# Fitting a helical minibinder to MraZ

The starting design is an 80-residue minibinder that rests two helices against the bacterial transcriptional regulator MraZ. Helix 2 lies across a largely hydrophobic surface edged with charged residues, while helix 1 meets the target's C-terminal stretch. Every structure and binding outcome here is computed, not measured.

Target sequence: MDADNFFGTYTPRLDDKSRLFLPAKFRPRLEGGIVLTRGQENCIYGWTTEAFGAFTDRIRETPFTNREARNFVRMLYSGASSEVPDKQGRISIPPVLRTWAGLERDVAVVGAMDRIEIWDARRWDEYSAGQEEQFSDMSDEVMPGIF

Starting design: SNSPAARARRARLEAKLEAVERRMQNWNERKYIEPIRRAMEAGGEGVSEDEMFNRRMRAVMLYSQMLDWKASVQRWIETQ

Computed backbone of the complex, before any changes:
């Protein structure tokens, strides 16, 4: 059912205890728990347990050397935190992840289909404004004339 | 269908799929993985562990997108 996907962008604020209200549309899939990890571009990824398992399987498929894979996985798991939303749909953001993402009070919570992403709001605005150019460069180089 | 024309079209799509996978792996290697590896071999100067993680995560995510795309094309081929 399409209610299982994460879509849209929301701009909540962290409270005084560094807790975040999950968007109401995201809560059903996350009420049993969320795995928070370091994400690319210094954001925070939020995964369901199933999505996190699938992601770790894909790490094994990526052509890294064994040492590179071990270093990546160590960094990923050492920053990982399992959180359970409270009765009001809030999750705590651990200090290590707040530091990683440079979080202040204003955050952006972005749906990314099988995961959510938690960004510092200012950094999200800067990143998303630049993404259109980078994607175009990659598409030209990777997929010339495939269709 | 299993006509000769359908088989030929499927073979062309499979060849394009393989080419896309190869280009994506080369792109990831050239743009993200190889520069990190070279910096590490030169003593690691100028590349923090945080930046190394970001680059490896980007490589994983791009390769994952290519795998998803490849699977979608394979399903499309199988329905032709």
């Amino acid at each position: 059912m399409d209610a299982d996907n994460f879509f849209g962008t929301y701009t909540p604020r962290l409270d005084d205890k560094s807790r975040l209200f999950l968007p109401a549309k995201f809560r059903p899939r996350l009420e049993g728990g969320i795995v928070l990890t370091r994400g690319q571009e210094n954001c925070i990824y939020g995964w369901t347990t199933e999505a996190f398992g699938a992601f770790t399987d894909r790490i094994r498929e990526t052509p890294f050397t064994n040492r590179e894979a071990r270093n990546f996985v160590r960094m990923l798991y050492s920053g990982a935190s399992s959180e359970v939303p409270d009765k009001q749909g809030r999750i705590s953001i651990p200090p290590v992840l707040r530091t990683w993402a440079g979080l202040e009070r204003d955050v952006a919570v972005v749906g990314a289909m099988d995961r959510i992403e938690i960004w510092d709001a200012r950094r999200w605005d800067e990143y998303s404004a630049g993404q259109e150019e980078q994607f175009s460069d990659m598409s030209d180089e990777v997929m010339p004339g495939i269709f | 269908s299993n006509s000769p024309a359908a088989r030929a079209r499927r073979a062309r799509l499979e060849a394009k799929l393989e080419a896309v996978e190869r280009r994506m792996q080369n792109w990831n290697e050239r743009k993200y993985i190889e520069p990190i590896r070279r910096a590490m071999e030169a003593g690691g100067e100028g590349v923090s562990e945080d930046e190394m993680f970001n680059r490896r995560m980007r490589a994983v995510m791009l390769y994952s997108q290519m795998l998803d795309w490849k699977a979608s094309v394979q399903r499309w081929i199988e329905t032709q």

Each round mutates the reference, the best design so far, and is compared with it.

## 1. N54Y and D68Y

The binder's Asn54 hydrogen-bonds to target Glu41 and Asn42 and touches Trp100, while its Asp68 forms a salt bridge with target Arg58. What happens when both become tyrosine?

The variant is predicted to bind far worse, and the reference stays. No reliable pose emerges. Lost polar bonds or crowding by the rings could be responsible, and we cannot separate the mutations.

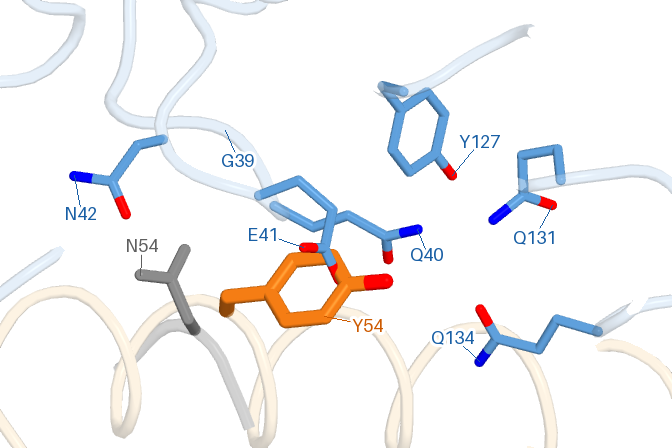
N54Y laid onto the reference pose, with the old side chain gray, the new one orange, and target residues including Glu41 and Asn42 blue. In every panel, a dashed line is a polar contact in that particular model; the discussion ignores those that don't recur across predictions.

## 2. E49D and Q65A

On the binder, Glu49 only grazes target Met75, and Gln65 has no lasting partner. Does shortening both matter?

The ranking hardly moves, so neither mutation is kept. Asp49 still grazes Met75 and Ala65 stays free, although binder Trp27 loses target Met138. Both positions probably contribute little in this design.

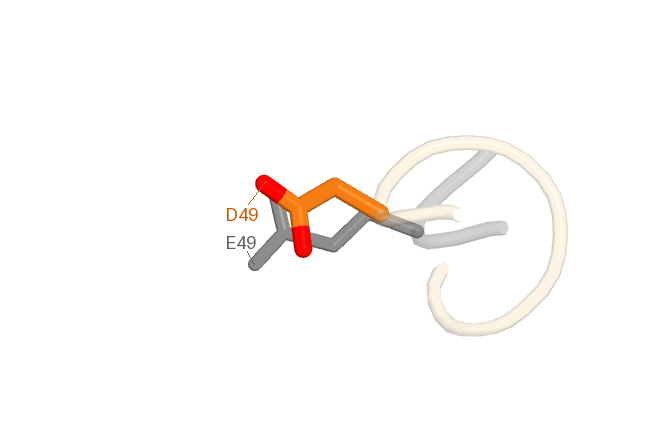
E49D, with no target residue near enough to draw.

## 3. V60N and L67R

Binder Val60 sits among target Phe55, Ile59, Thr62, Phe64 and Phe72, and binder Leu67 leans on target Glu61. How do asparagine and arginine fare in their places?

The design ranks far lower, cannot be placed with confidence, and is dropped. Burying a polar amide in that greasy pocket is a plausible cost, though the arginine may share the blame.

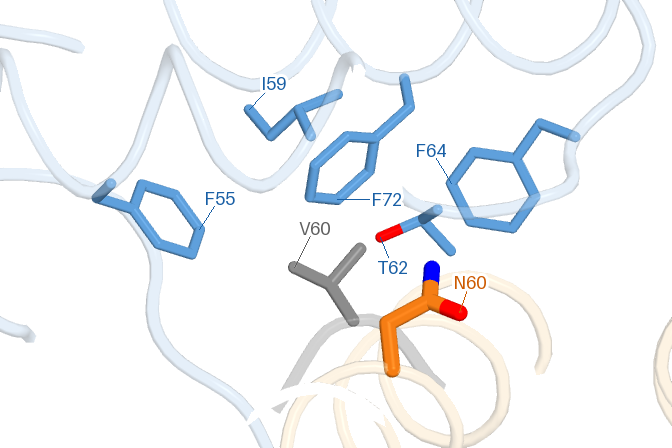
V60N laid onto the reference pose among target Phe55, Ile59, Thr62, Phe64 and Phe72.

## 4. W27K and Y32H

The binder's Trp27 lies against target Met138, Glu141 and Val142 and hydrogen-bonds to that glutamate. Its Tyr32 makes no consistent contact. What do lysine and histidine do here?

Predicted binding is much worse, with no dependable pose, and both are discarded. Lysine probably cannot replace the broad face of tryptophan, but an effect of the histidine cannot be excluded.

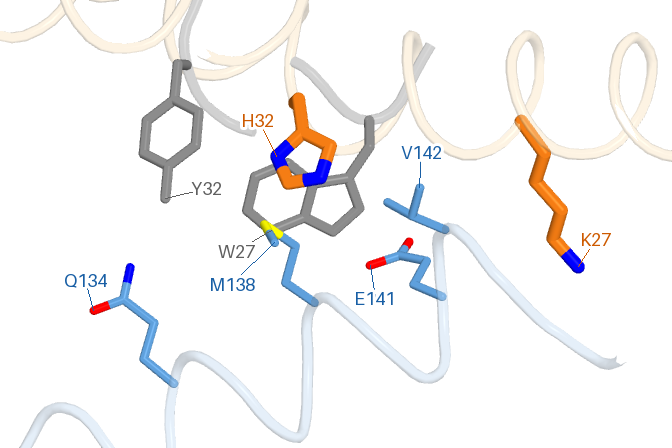
W27K and Y32H laid onto the reference pose, with target Gln134, Met138, Glu141 and Val142.

## 5. D68E

Binder Asp68 pairs with target Arg58. What if the same charge reaches one carbon further?

The modelled interaction is about as strong, and the reference stands. Glu68 holds no steady contact, while binder Trp27 picks up target Met143. This salt bridge therefore seems dispensable.

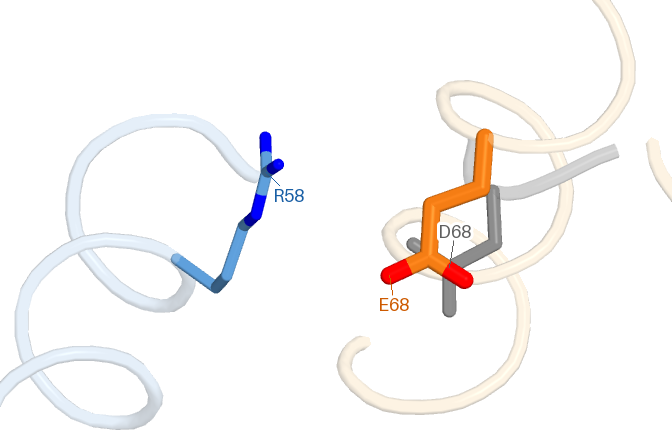
D68E beside target Arg58.

## 6. F53A and A59V

The binder's Phe53 nestles among target Arg38, Phe72, Met75, Leu76 and Trp100, and its Ala59 touches target Phe64. What follows from shrinking the first and enlarging the second?

The modelled interaction gets weaker, so the pair is set aside. Ala53 reaches only Met75 and Trp100, Val59 stays on Phe64, and binder Arg56 adds target Asn71. The space vacated by the ring is the likeliest cause, though neither mutation is tested alone.

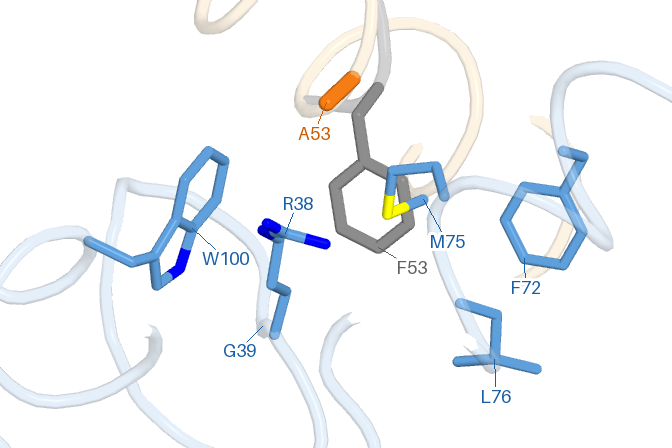
F53A among target Arg38, Phe72, Met75, Leu76 and Trp100.

## 7. K16T and D50W

Binder Lys16 has no regular partner, and binder Asp50 rests on target Trp100. How does the design respond to threonine and tryptophan there?

It ranks about level, and the reference is unchanged. Trp50 spreads over target Arg38, Met75 and Trp100, but binder Asn54 loses its hydrogen bond to the backbone of target Asn42. Gain and loss may cancel.

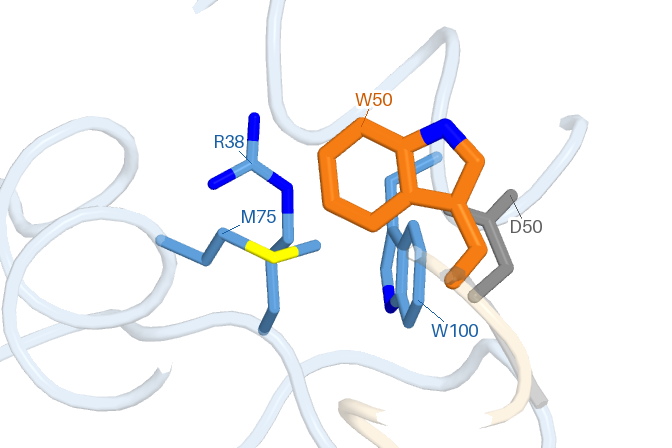
D50W with target Arg38, Met75 and Trp100.

## 8. K16E and R56M

The binder's unengaged Lys16 reverses charge, and its Arg56, which lies on target Phe64 and Phe72, becomes methionine. Which way does the prediction go?

This variant is predicted to bind better and becomes the reference. Glu16 remains unengaged, while Met56 keeps both rings and adds target Glu68. In helix 1, Met24 reaches target Met143, and Glu29 and Arg37 engage target Pro63. An uncharged side chain plausibly suits the aromatic patch better, although the gain belongs to the pair.

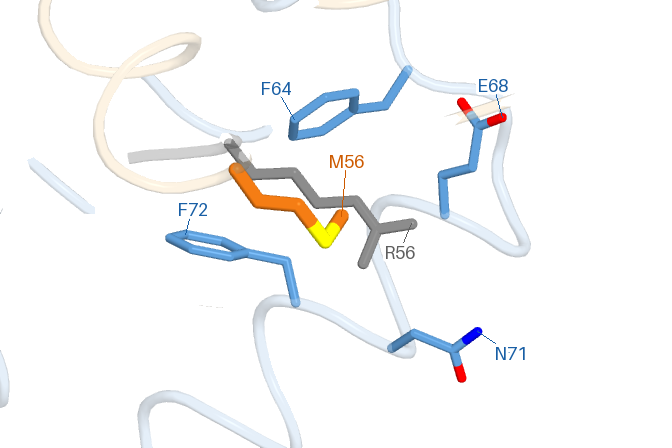
R56M with target Phe64, Glu68, Asn71 and Phe72.

## 9. Y63S

Binder Tyr63 covers target Glu61, Thr62 and Pro63. What happens with a small serine instead?

Predicted binding is essentially unchanged, and tyrosine stays. Ser63 merely brushes Glu61 and Thr62. Binder Ile36 gains target Glu68, and target Asn71 trades binder Met40 for Met56. The ring apparently adds little that these shifts cannot replace.

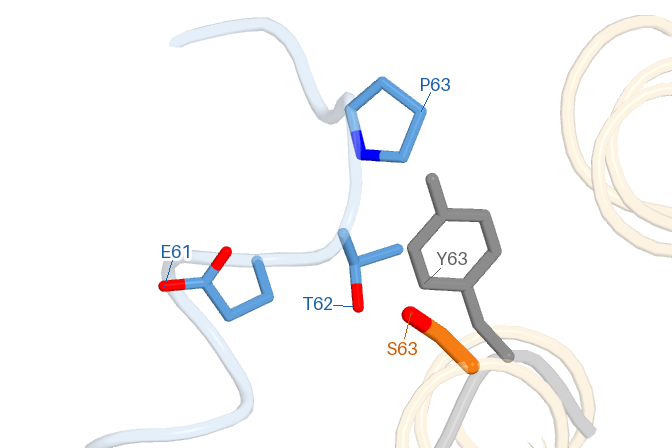
Y63S beside target Glu61, Thr62 and Pro63.

## 10. V20T and M40F

In the binder's helix 1, Val20 touches target Met143, and Met40 lies along target Arg67, Glu68 and Asn71. What comes of a hydroxyl at the first site and a ring at the second?

The modelled interaction gets stronger, and both mutations enter the reference. Thr20 meets target Pro144, while Phe40 keeps the methionine's partners. Binder Glu16 and Leu17 now reach the target's tail, though binder Glu29 and Tyr63 shed some contact. A stiffer side chain at 40, a closer fit to the tail, or both may explain it.

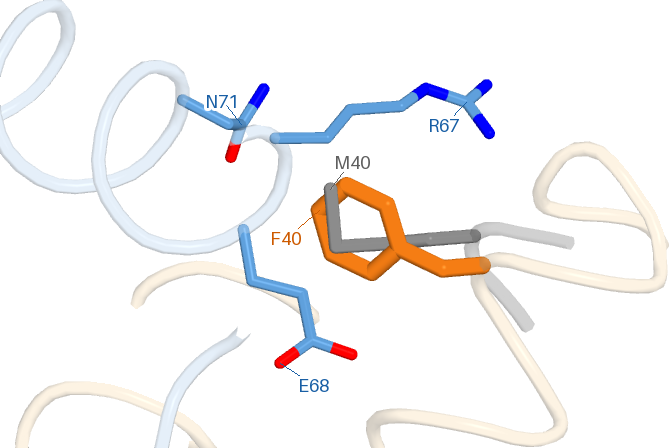
M40F against target Arg67, Glu68 and Asn71.

## 11. N28F

Binder Asn28 scarcely reaches target Met138. What does phenylalanine make of this position?

The design ranks higher and takes over as the reference. Phe28 settles on target Thr62 and Pro63. Among other shifts, binder Thr20 gains target Phe147 and binder Met24 gains target Phe135, while helix 2 loses contact with target Gln134. This lone mutation earns the credit, probably because its ring covers loop surface that asparagine missed.

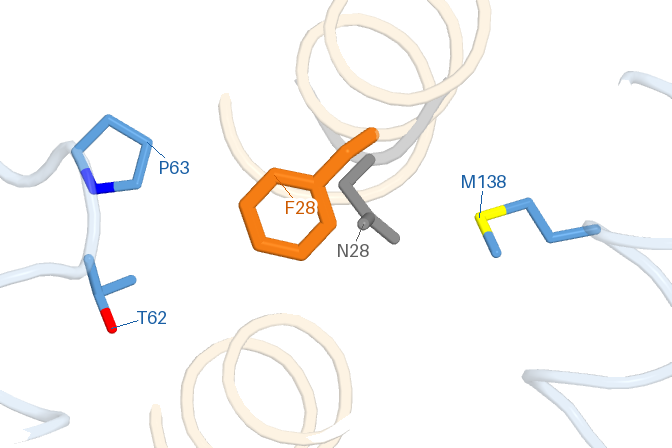
N28F with target Thr62, Pro63 and Met138.

## 12. E16K and V73K

The binder's Glu16 now touches target Ile146 and Phe147, and its Val73 also meets Phe147. Suppose both become lysine: what then?

The ranking is much the same, and neither is carried forward. Lys16 keeps Ile146 and Lys73 keeps Phe147, which binder Thr20 loses. Lysine's long carbon chain may provide enough packing, with charge mattering little here.

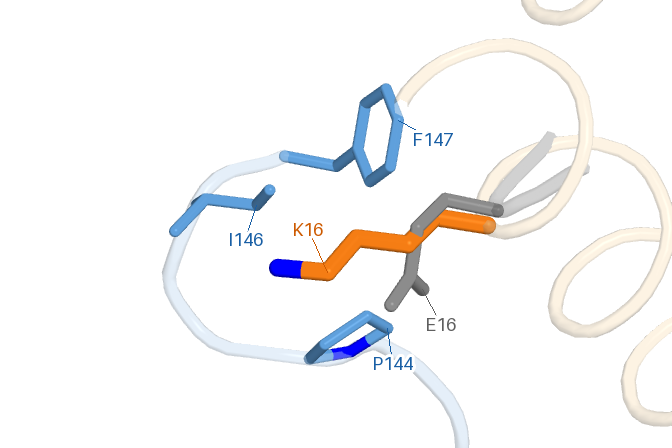
E16K near target Pro144, Ile146 and Phe147.

## 13. E49F and Q65F

In this reference, binder Glu49 forms a salt bridge with target Arg74, and binder Gln65 rests on target Phe135. How do two phenylalanines compare?

They leave predicted binding about where it was, so the reference holds. Phe49 swaps the salt bridge for packing against target Arg38 and Met75, and Phe65 only skims target Met138. Binder Met24 and Met66 lose Phe135, suggesting that contact is mostly redistributed.

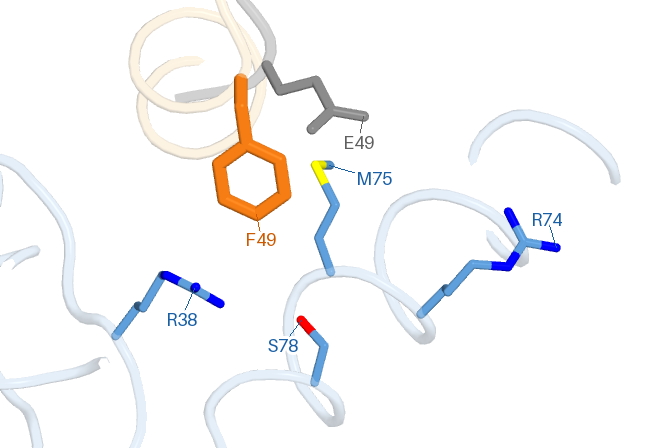
E49F with target Arg38, Arg74, Met75 and Ser78.

## 14. T20V and F40A

Binder Thr20 touches target Met143, Pro144 and Phe147. Binder Phe40 lies along target Arg67, Glu68 and Asn71, with a backbone hydrogen bond to Arg67. What do valine and alanine bring?

The variant is predicted to bind worse and is not kept. Val20 retains only Phe147, Ala40 has no stable contact, and binder Glu16 leaves the target's tail. Helix 1 seems to loosen at both sites, so neither mutation can be singled out.

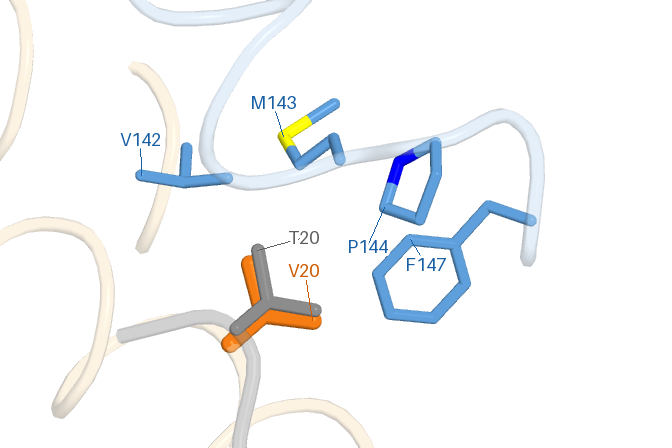
T20V near target Val142, Met143, Pro144 and Phe147.

## 15. W27M

Binder Trp27 still covers target Met138, Glu141 and Val142 and hydrogen-bonds to Glu141. What changes with methionine?

The modelled interaction holds roughly steady, and tryptophan remains. Met27 keeps the same neighbours without the hydrogen bond, and binder Arg30 loses its salt bridge to Glu141. Together with round 4, this suggests that nonpolar packing matters more here than polar bonds.

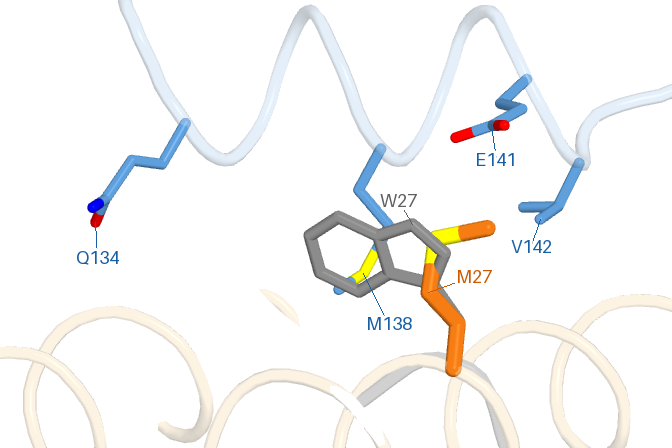
W27M with target Gln134, Met138, Glu141 and Val142.

## 16. M56Y

Binder Met56 sits against target Phe64, Glu68 and Phe72. How does tyrosine do in that space?

It ranks about the same and is not adopted. Tyr56 adds target Asn71 and Met75, hydrogen-bonding to Asn71 and the Glu68 backbone. Hydrogen bonds lost at binder Phe40 and Asn54 may offset these gains.

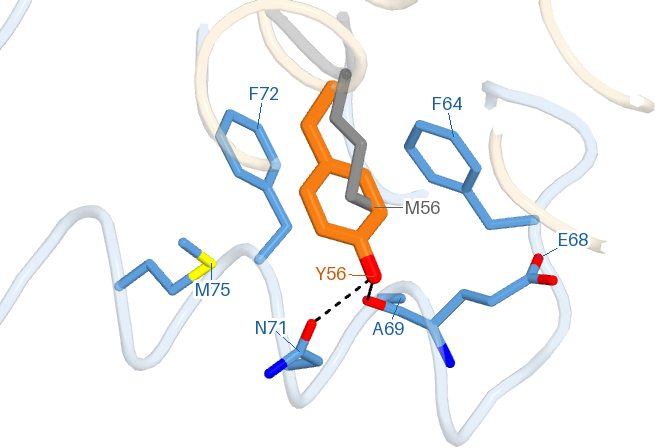
M56Y among target Phe64, Glu68, Asn71, Phe72 and Met75.

## What MraZ asks of a binder

The best design overall comes from round 11 and carries K16E, V20T, N28F, M40F and R56M. It ranks far higher than the start, with a confidently predicted interface.

Final design: SNSPAARARRARLEAELEATERRMQNWFERKYIEPIRRAFEAGGEGVSEDEMFNRMMRAVMLYSQMLDWKASVQRWIETQ

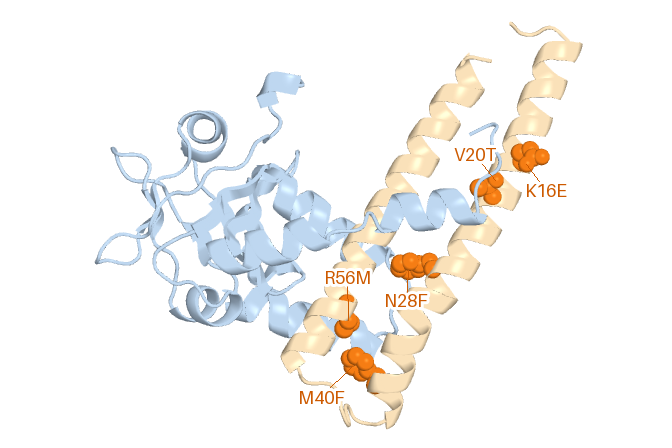
The final complex, with the target pale blue, the binder pale orange, and side chains that differ from the start as orange spheres.

The predictions favor a hydrophobic core on the binder's helix 2, with a large ring at 53 near target Met75 and Trp100, and a compact nonpolar residue at 60 among target Phe55, Phe64 and Phe72. Binder Met57 and Met61 join this core but are untested. At binder position 56, uncharged methionine and tyrosine serve about equally, while Asn54 supplies hydrogen bonds at the edge.

On helix 1, they favor nonpolar bulk at 27, either tryptophan or methionine, and a phenylalanine at 28 facing target Thr62 and Pro63. Binder Thr20 and Phe40 are favored as a pair.

Binder positions 49, 50, 63, 65 and 73 tolerate the substitutions tried, and extra contacts alone do not ensure better predicted binding. The warnings all come from paired mutations, so they remain inferences: avoid a polar residue at binder position 60, a charge at 27, a bulky ring at 54, and trimming 53 or 40 to alanine.